# Mutating a nanobody against an S-adenosyl methyltransferase

The starting design is a 117-residue nanobody that meets an Actinomycetes S-adenosyl methyltransferase mainly through CDR1 and CDR3. All structures and binding effects here are computed, not measured.

Target: MCIPGLVPIVLTHARALLTSTAQGRTAYLHADLHDPASILDSAELRSTFDLTRPVALSLIAIFHFFPDDHDPHGIVRRLVDGLPSGSHVVITHSTADYDPGVARLVQTYLDRGIPAAARSRAEVESLFVGLEPVEPGVQPLHRWRPDADVPPELTDAQVSGYGGIARKP

Starting nanobody: QVQLVESGGGLVQPGGSLRLSCAASRSLHLFYVMGWYRQAPGKERESVASHNFLGGTEYADSVKGRFTISRDNAKNTVYLQMNSLKPEDTAVYYCTTSLPLIDEHSWGQGTQVTVSS

Modelled complex:
Amino acid sequence: MCIPGLVPIVLTHARALLTSTAQGRTAYLHADLHDPASILDSAELRSTFDLTRPVALSLIAIFHFFPDDHDPHGIVRRLVDGLPSGSHVVITHSTADYDPGVARLVQTYLDRGIPAAARSRAEVESLFVGLEPVEPGVQPLHRWRPDADVPPELTDAQVSGYGGIARKP
Amino acid sequence: QVQLVESGGGLVQPGGSLRLSCAASRSLHLFYVMGWYRQAPGKERESVASHNFLGGTEYADSVKGRFTISRDNAKNTVYLQMNSLKPEDTAVYYCTTSLPLIDEHSWGQGTQVTVSS
Repeated sequence: MCIPGLVPIVLTHARALLTSTAQGRTAYLHADLHDPASILDSAELRSTFDLTRPVALSLIAIFHFFPDDHDPHGIVRRLVDGLPSGSHVVITHSTADYDPGVARLVQTYLDRGIPAAARSRAEVESLFVGLEPVEPGVQPLHRWRPDADVPPELTDAQVSGYGGIARKP
Repeated sequence: QVQLVESGGGLVQPGGSLRLSCAASRSLHLFYVMGWYRQAPGKERESVASHNFLGGTEYADSVKGRFTISRDNAKNTVYLQMNSLKPEDTAVYYCTTSLPLIDEHSWGQGTQVTVSS
């Protein structure tokens, strides 16, 4: 379970990503995304990874707790700036594009004083500006290179989330 | 209002297996976490396993390697495969769902698991 400002961040060596095999090491950091420099400078991250080599940064289902006034674009930029060329960024994000129930869930958080926002496909794409999209770009999660285990009856509304991967040039 | 219905409990010998199911009354998007808690006689309810919409899982140390949680989002259902069962696994198992950062859970009525020779 993720808490806003404290997220699991998965860093894997990009060589494993390029071969579609996960042979790199993985670290999960409890970190405050409002302070990207503390993540990049953490002793745990630097002891686990050689940041002269490409890594994969996964930001899974977290930015819906960072509305635009929390500057998620700047957070992504600052994190990516600290990574070597050839690194990958994975983002997943909730959307209200298919099921109006997501807007009601966002309001539930807002009513309790917890910042939240769903994002459209274009808004999620904007988080990757300056990075090279990995085909097929931002898609509903179940449509991003699905394997045989993805149920064919799963709908965009049931998922109500986007995912994408992009590479730091 | 999410209604949760558990099934699959029963009596099993030590070393045996059971599979619990929990069906939710409606779709639970990326925000929801589904999971299992258990309560043994005379003990407090404890977390057993959880599964977020995206495949992330967490397990109690006492069940790691023996229990596997899985989730079928098309059916709004979460499963708990329990292998290598021990008498100390005897408990009422409760399905739950929650929204992160909101200190509220929806609970099922529970299903009894008894591990005894």

Numbering runs sequentially along each chain, without an antibody scheme. In CDR1, F31 nestles among target H64, F65, S94, L105 and Y109. In CDR3, L101 rests on target F65 and I114, and E104 forms a salt bridge with target R112. Binder L54 reaches target I60 from CDR2, while framework A74 lies against the target loop around E153.

## S to A at position 27, L to M at 30, F to H at 31, I to F at 102

Relative to the start, these mutations greatly weaken the predicted association. No reliable pose emerges, so contacts cannot identify the cause. The starting design remains the current lead.

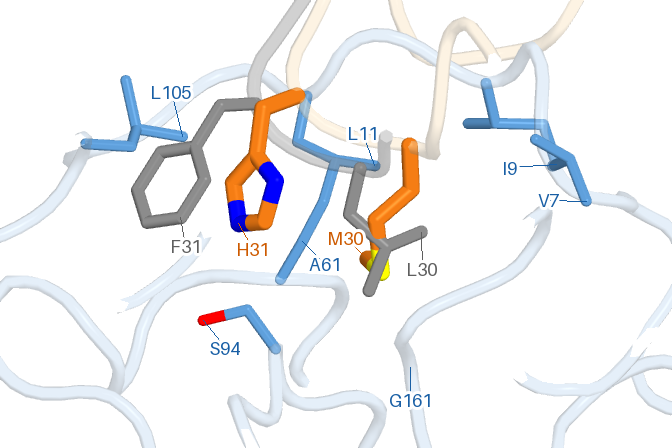
L to M at 30 and F to H at 31 near target S94 and L105, with old side chains gray, new ones orange and target residues blue. Each close-up shows one of several predicted models, with close polar atoms joined by dashes; the discussion ignores those that don't recur across predictions.

## G to S at position 56, L to Y at 101

Against the current lead, this variant roughly ties on predicted affinity and is not kept. The tyrosine retains target F65 and trades I114 for P4 and a hydrogen bond to the L6 backbone, perhaps an even exchange. Binder position 56 makes no stable contact either way.

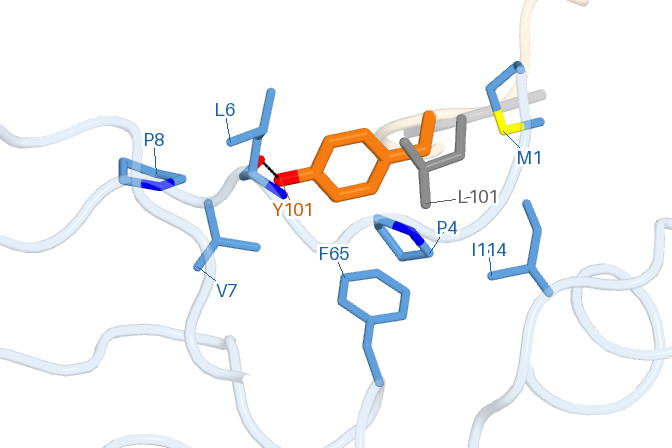
L to Y at 101 among target P4, L6, F65 and I114.

## L to M at position 30, N to P at 52

With these mutations, computed affinity appears higher, and both are carried forward. Where leucine touches only target L141, the longer, flexible methionine also reaches A61, H64, H93, S94 and G161. Fuller packing is a plausible cause, though the proline, without steady contact itself, may help by shaping CDR2, where L54 gains target T92.

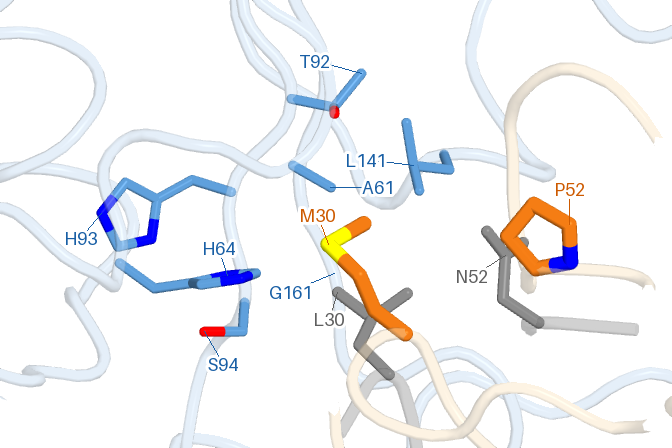
L to M at 30 and N to P at 52, with target H64, H93 and L141.

## M to L at position 30, L to G at 101

Following these mutations, predicted binding is reduced, and the current lead stands. Binder L30 keeps only target H93, S94 and L141, while the glycine loses target F65 and merely grazes I114. Either loss of packing could be responsible.

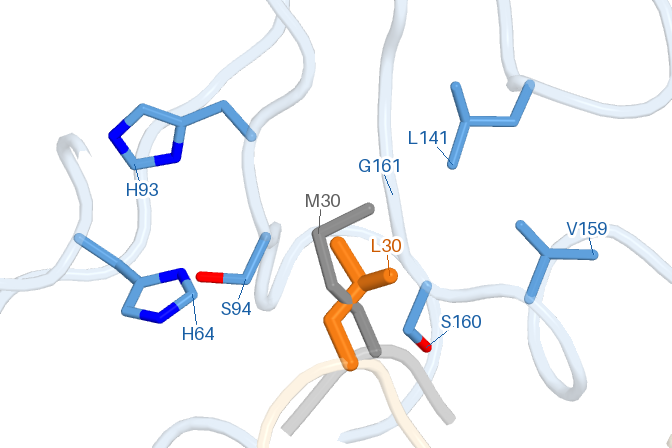
M to L at 30 beside target H93, S94 and L141.

## F to T at position 31, E to S at 58

When you put these into the binder, modelled affinity roughly holds, and neither is kept. Threonine only brushes the site that phenylalanine fills, but binder M30 gains a backbone hydrogen bond to target V159 and contact with S160, which may compensate. Binder position 58 has no steady partner in either design.

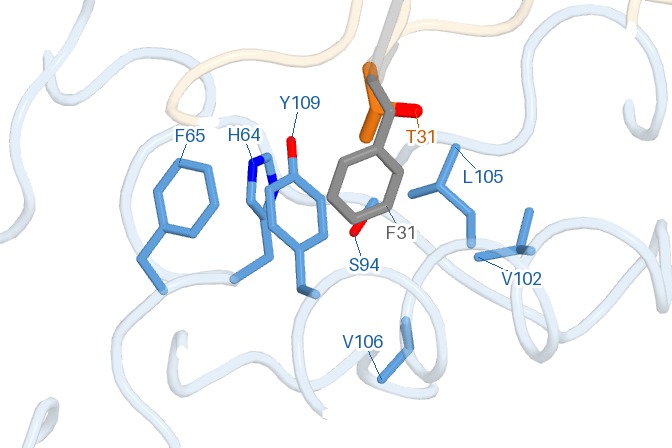
F to T at 31 among target H64, S94 and L105.

## M to S at position 30, F to L at 31

This pair leaves the predicted hold looser and is dropped. Serine hydrogen-bonds to the target backbone at V159 and S160, but methionine's packing is gone, and the leucine falls short of target V106 and Y109. Binder L54 also leaves target I60. The new bonds apparently cannot repay those losses.

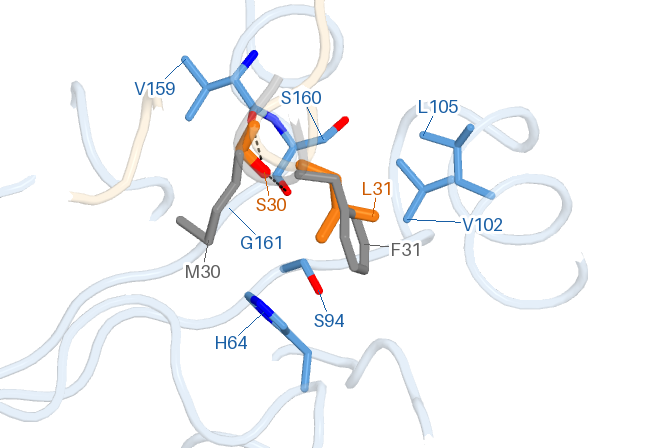
M to S at 30 and F to L at 31, with target L105, V159 and S160.

## G to S at position 56, P to E at 100

Relative to the current lead, these mutations strengthen the predicted association, and both are adopted. Glutamate preserves proline's contact with target F65 and its backbone hydrogen bond to Y109, while the serine finds no lasting partner. Elsewhere, binder F31 gains target F65 and binder L99 gains target T108, though binder M30 loses target L141. Removing proline may let the loops settle differently, but the mutated residues' own contacts do not explain the gain.

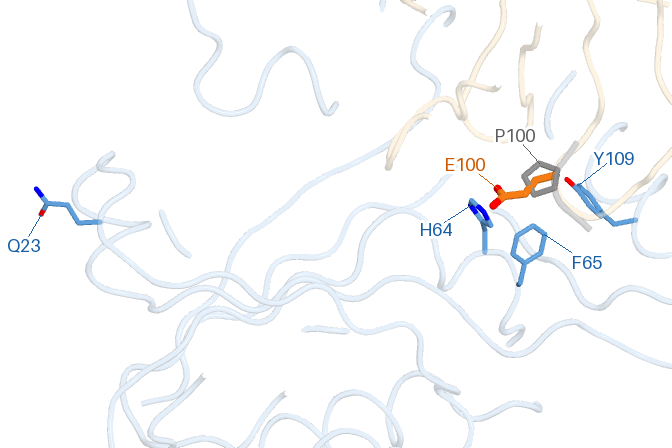
P to E at 100 beside target F65 and Y109.

## F to G at position 53, L to G at 101

The double glycine variant loses on predicted affinity and is set aside. Contact with target V159 disappears at binder position 53, and packing against target F65 and I114 largely goes at 101. The pose shifts too, as might follow from removing hydrophobic anchors and loosening both loops.

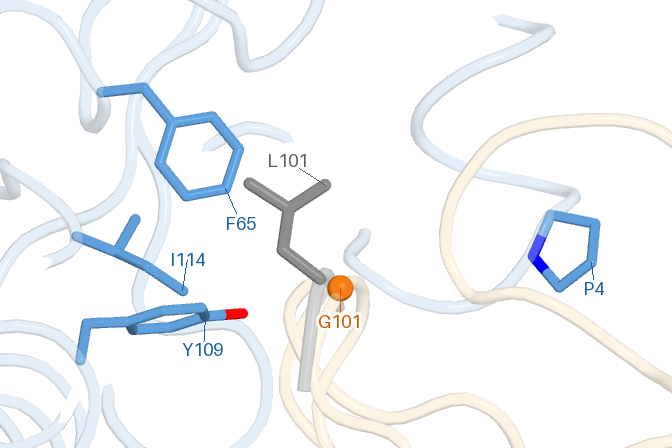
L to G at 101 near target F65 and I114.

## H to L at position 29, L to V at 54, E to M at 100, L to I at 101

This variant's computed affinity appears lower, so the current lead stays. Binder L29 gives up target V102 and S160, and the shorter V54 gives up target T92 and L141. The CDR3 replacements keep their contacts, which tentatively points toward the other mutations.

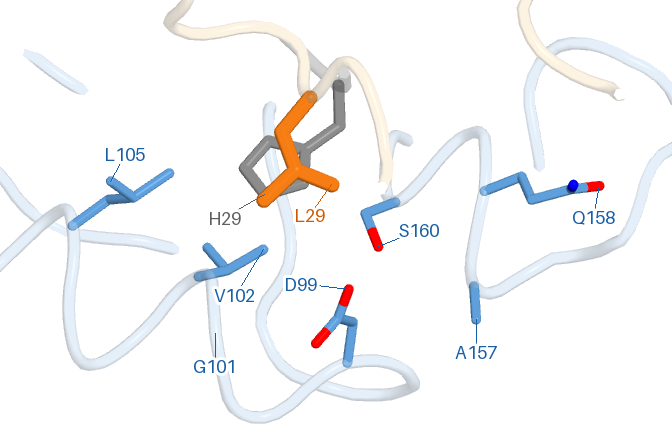
H to L at 29 near target V102, L105 and S160.

## F to L at position 31, L to I at 54, L to F at 99, L to T at 101

Following these mutations, predicted binding is sharply reduced, and none is retained. In the current lead, binder positions 31 and 99 both lean on target L105. Reshaping both could spoil that fit, but there is no dependable pose to check.

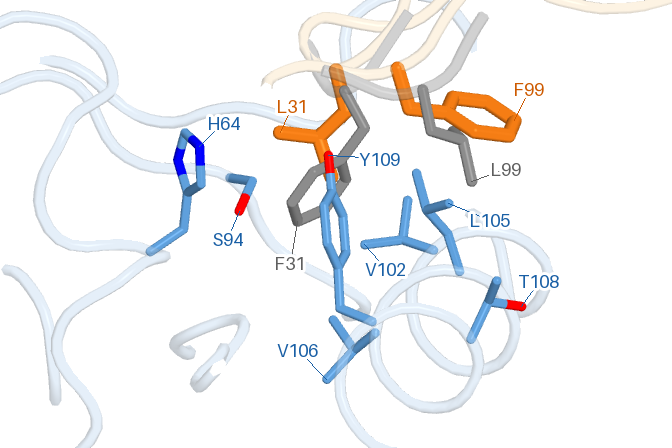
F to L at 31 and L to F at 99 around target L105, T108 and Y109.

## H to F at position 29, L to D at 54

When you introduce this pair, predicted affinity stays about level, and the current lead is unchanged. Phenylalanine keeps histidine's partners and adds target D99. Aspartate retains target I60 but loses T92 and L141, the latter picked up by binder F53. Gains and losses may cancel.

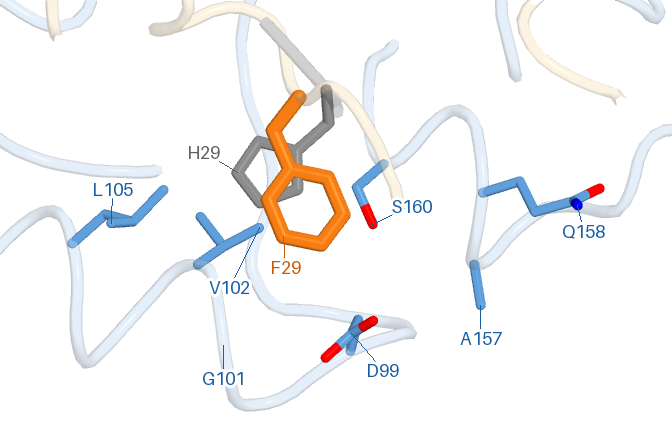
H to F at 29 among target D99, V102, L105 and S160.

## H to E at position 29, L to A at 99

These mutations leave the modelled hold far looser and are discarded. Glutamate could be repelled by target D99, and alanine is probably too short to cover target L105 and T108. Without a trustworthy pose, both ideas remain conjecture.

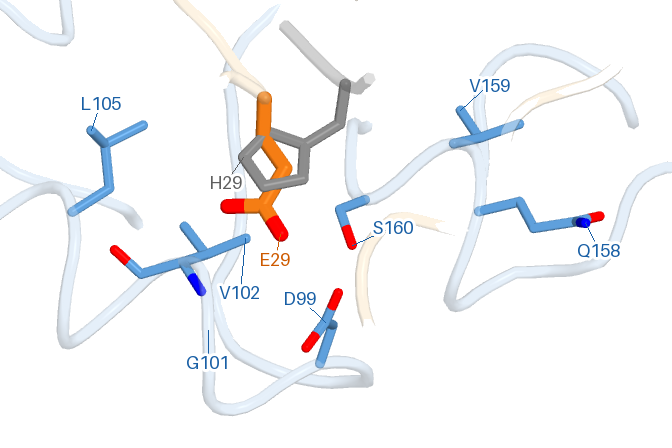
H to E at 29 near target D99 and V102.

## F to H at position 31, F to S at 53, L to D at 54, E to Q at 100

Together, these mutations strengthen the predicted association, and all enter the current lead. Histidine keeps a ring against target H64 and L105 while adding hydrogen bonds to S94 and Y109. Glutamine, whose amide can donate hydrogen bonds as glutamate cannot, adds bonds to target H64 and the A61 backbone. These gains plausibly outweigh the packing lost at binder positions 53 and 54, although no mutation is tested alone.

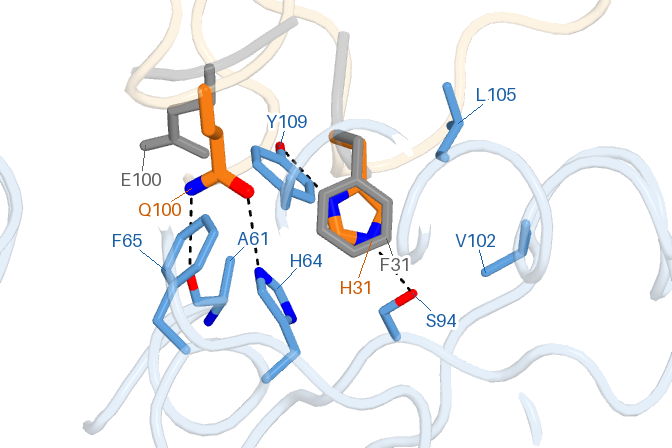
F to H at 31 and E to Q at 100 among target A61, H64, S94 and Y109.

## M to L at position 30, S to K at 56

Against the current lead, this variant loses on computed affinity and is dropped. Leucine regains target L141 but surrenders A61, H64 and S94. Binder S56 by now hydrogen-bonds to target R15; lysine loses that bond and may also repel the arginine.

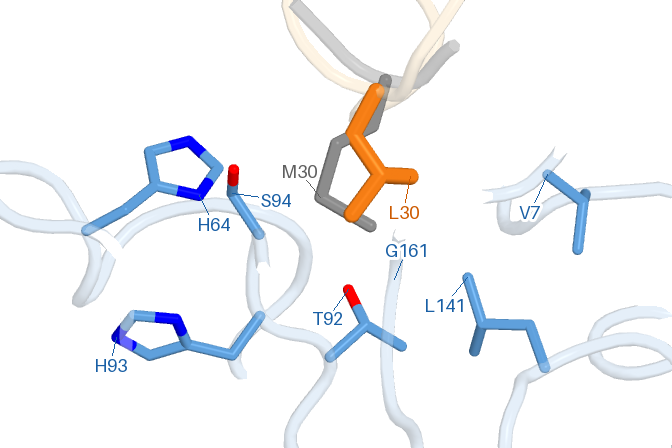
M to L at 30 with target H64, H93, S94 and L141.

## R to F at position 26, D to S at 54

Predicted affinity seems about the same with these mutations, and neither is taken up. Binder R26 only skims target G101, so there is probably little to lose. The serine keeps target I60 and adds A61 without evident benefit.

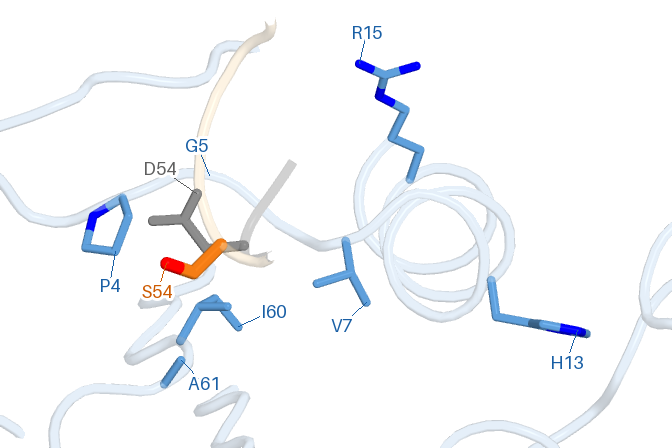
D to S at 54 beside target I60 and A61.

## The final design and what the target favors

The best design carries M30, H31, P52, S53, D54, S56 and Q100, and is predicted to bind far better than the start.

Final nanobody: QVQLVESGGGLVQPGGSLRLSCAASRSLHMHYVMGWYRQAPGKERESVASHPSDGSTEYADSVKGRFTISRDNAKNTVYLQMNSLKPEDTAVYYCTTSLQLIDEHSWGQGTQVTVSS

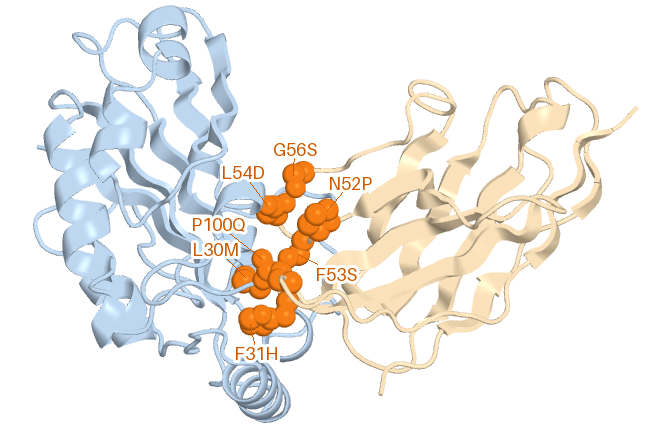
The final complex, with the target pale blue, the binder pale orange and side chains that differ from the start as orange spheres.

The predictions favor a binder that closes CDR1 and CDR3 around target H64, F65, S94, L105 and Y109. Binder position 30 does best with a long, flexible methionine, 31 with a ring that can hydrogen-bond, and 100 with a neutral amide. Around these, the favored design keeps a ring at 29 and hydrophobic side chains at 99, 101 and 102. Binder S56 and E58 pair with target R15, and binder E104 with target R112, while binder positions 53 and 54 tolerate small polar residues.

The predictions argue against shortening binder position 30, and against glutamate at 29, leucine at 31, lysine at 56, glycine at 101 or replacing leucine at 99. Each warning comes from combined mutations, and context matters: M30 and H31 appear both in the best design and in a variant predicted to bind far worse than the start.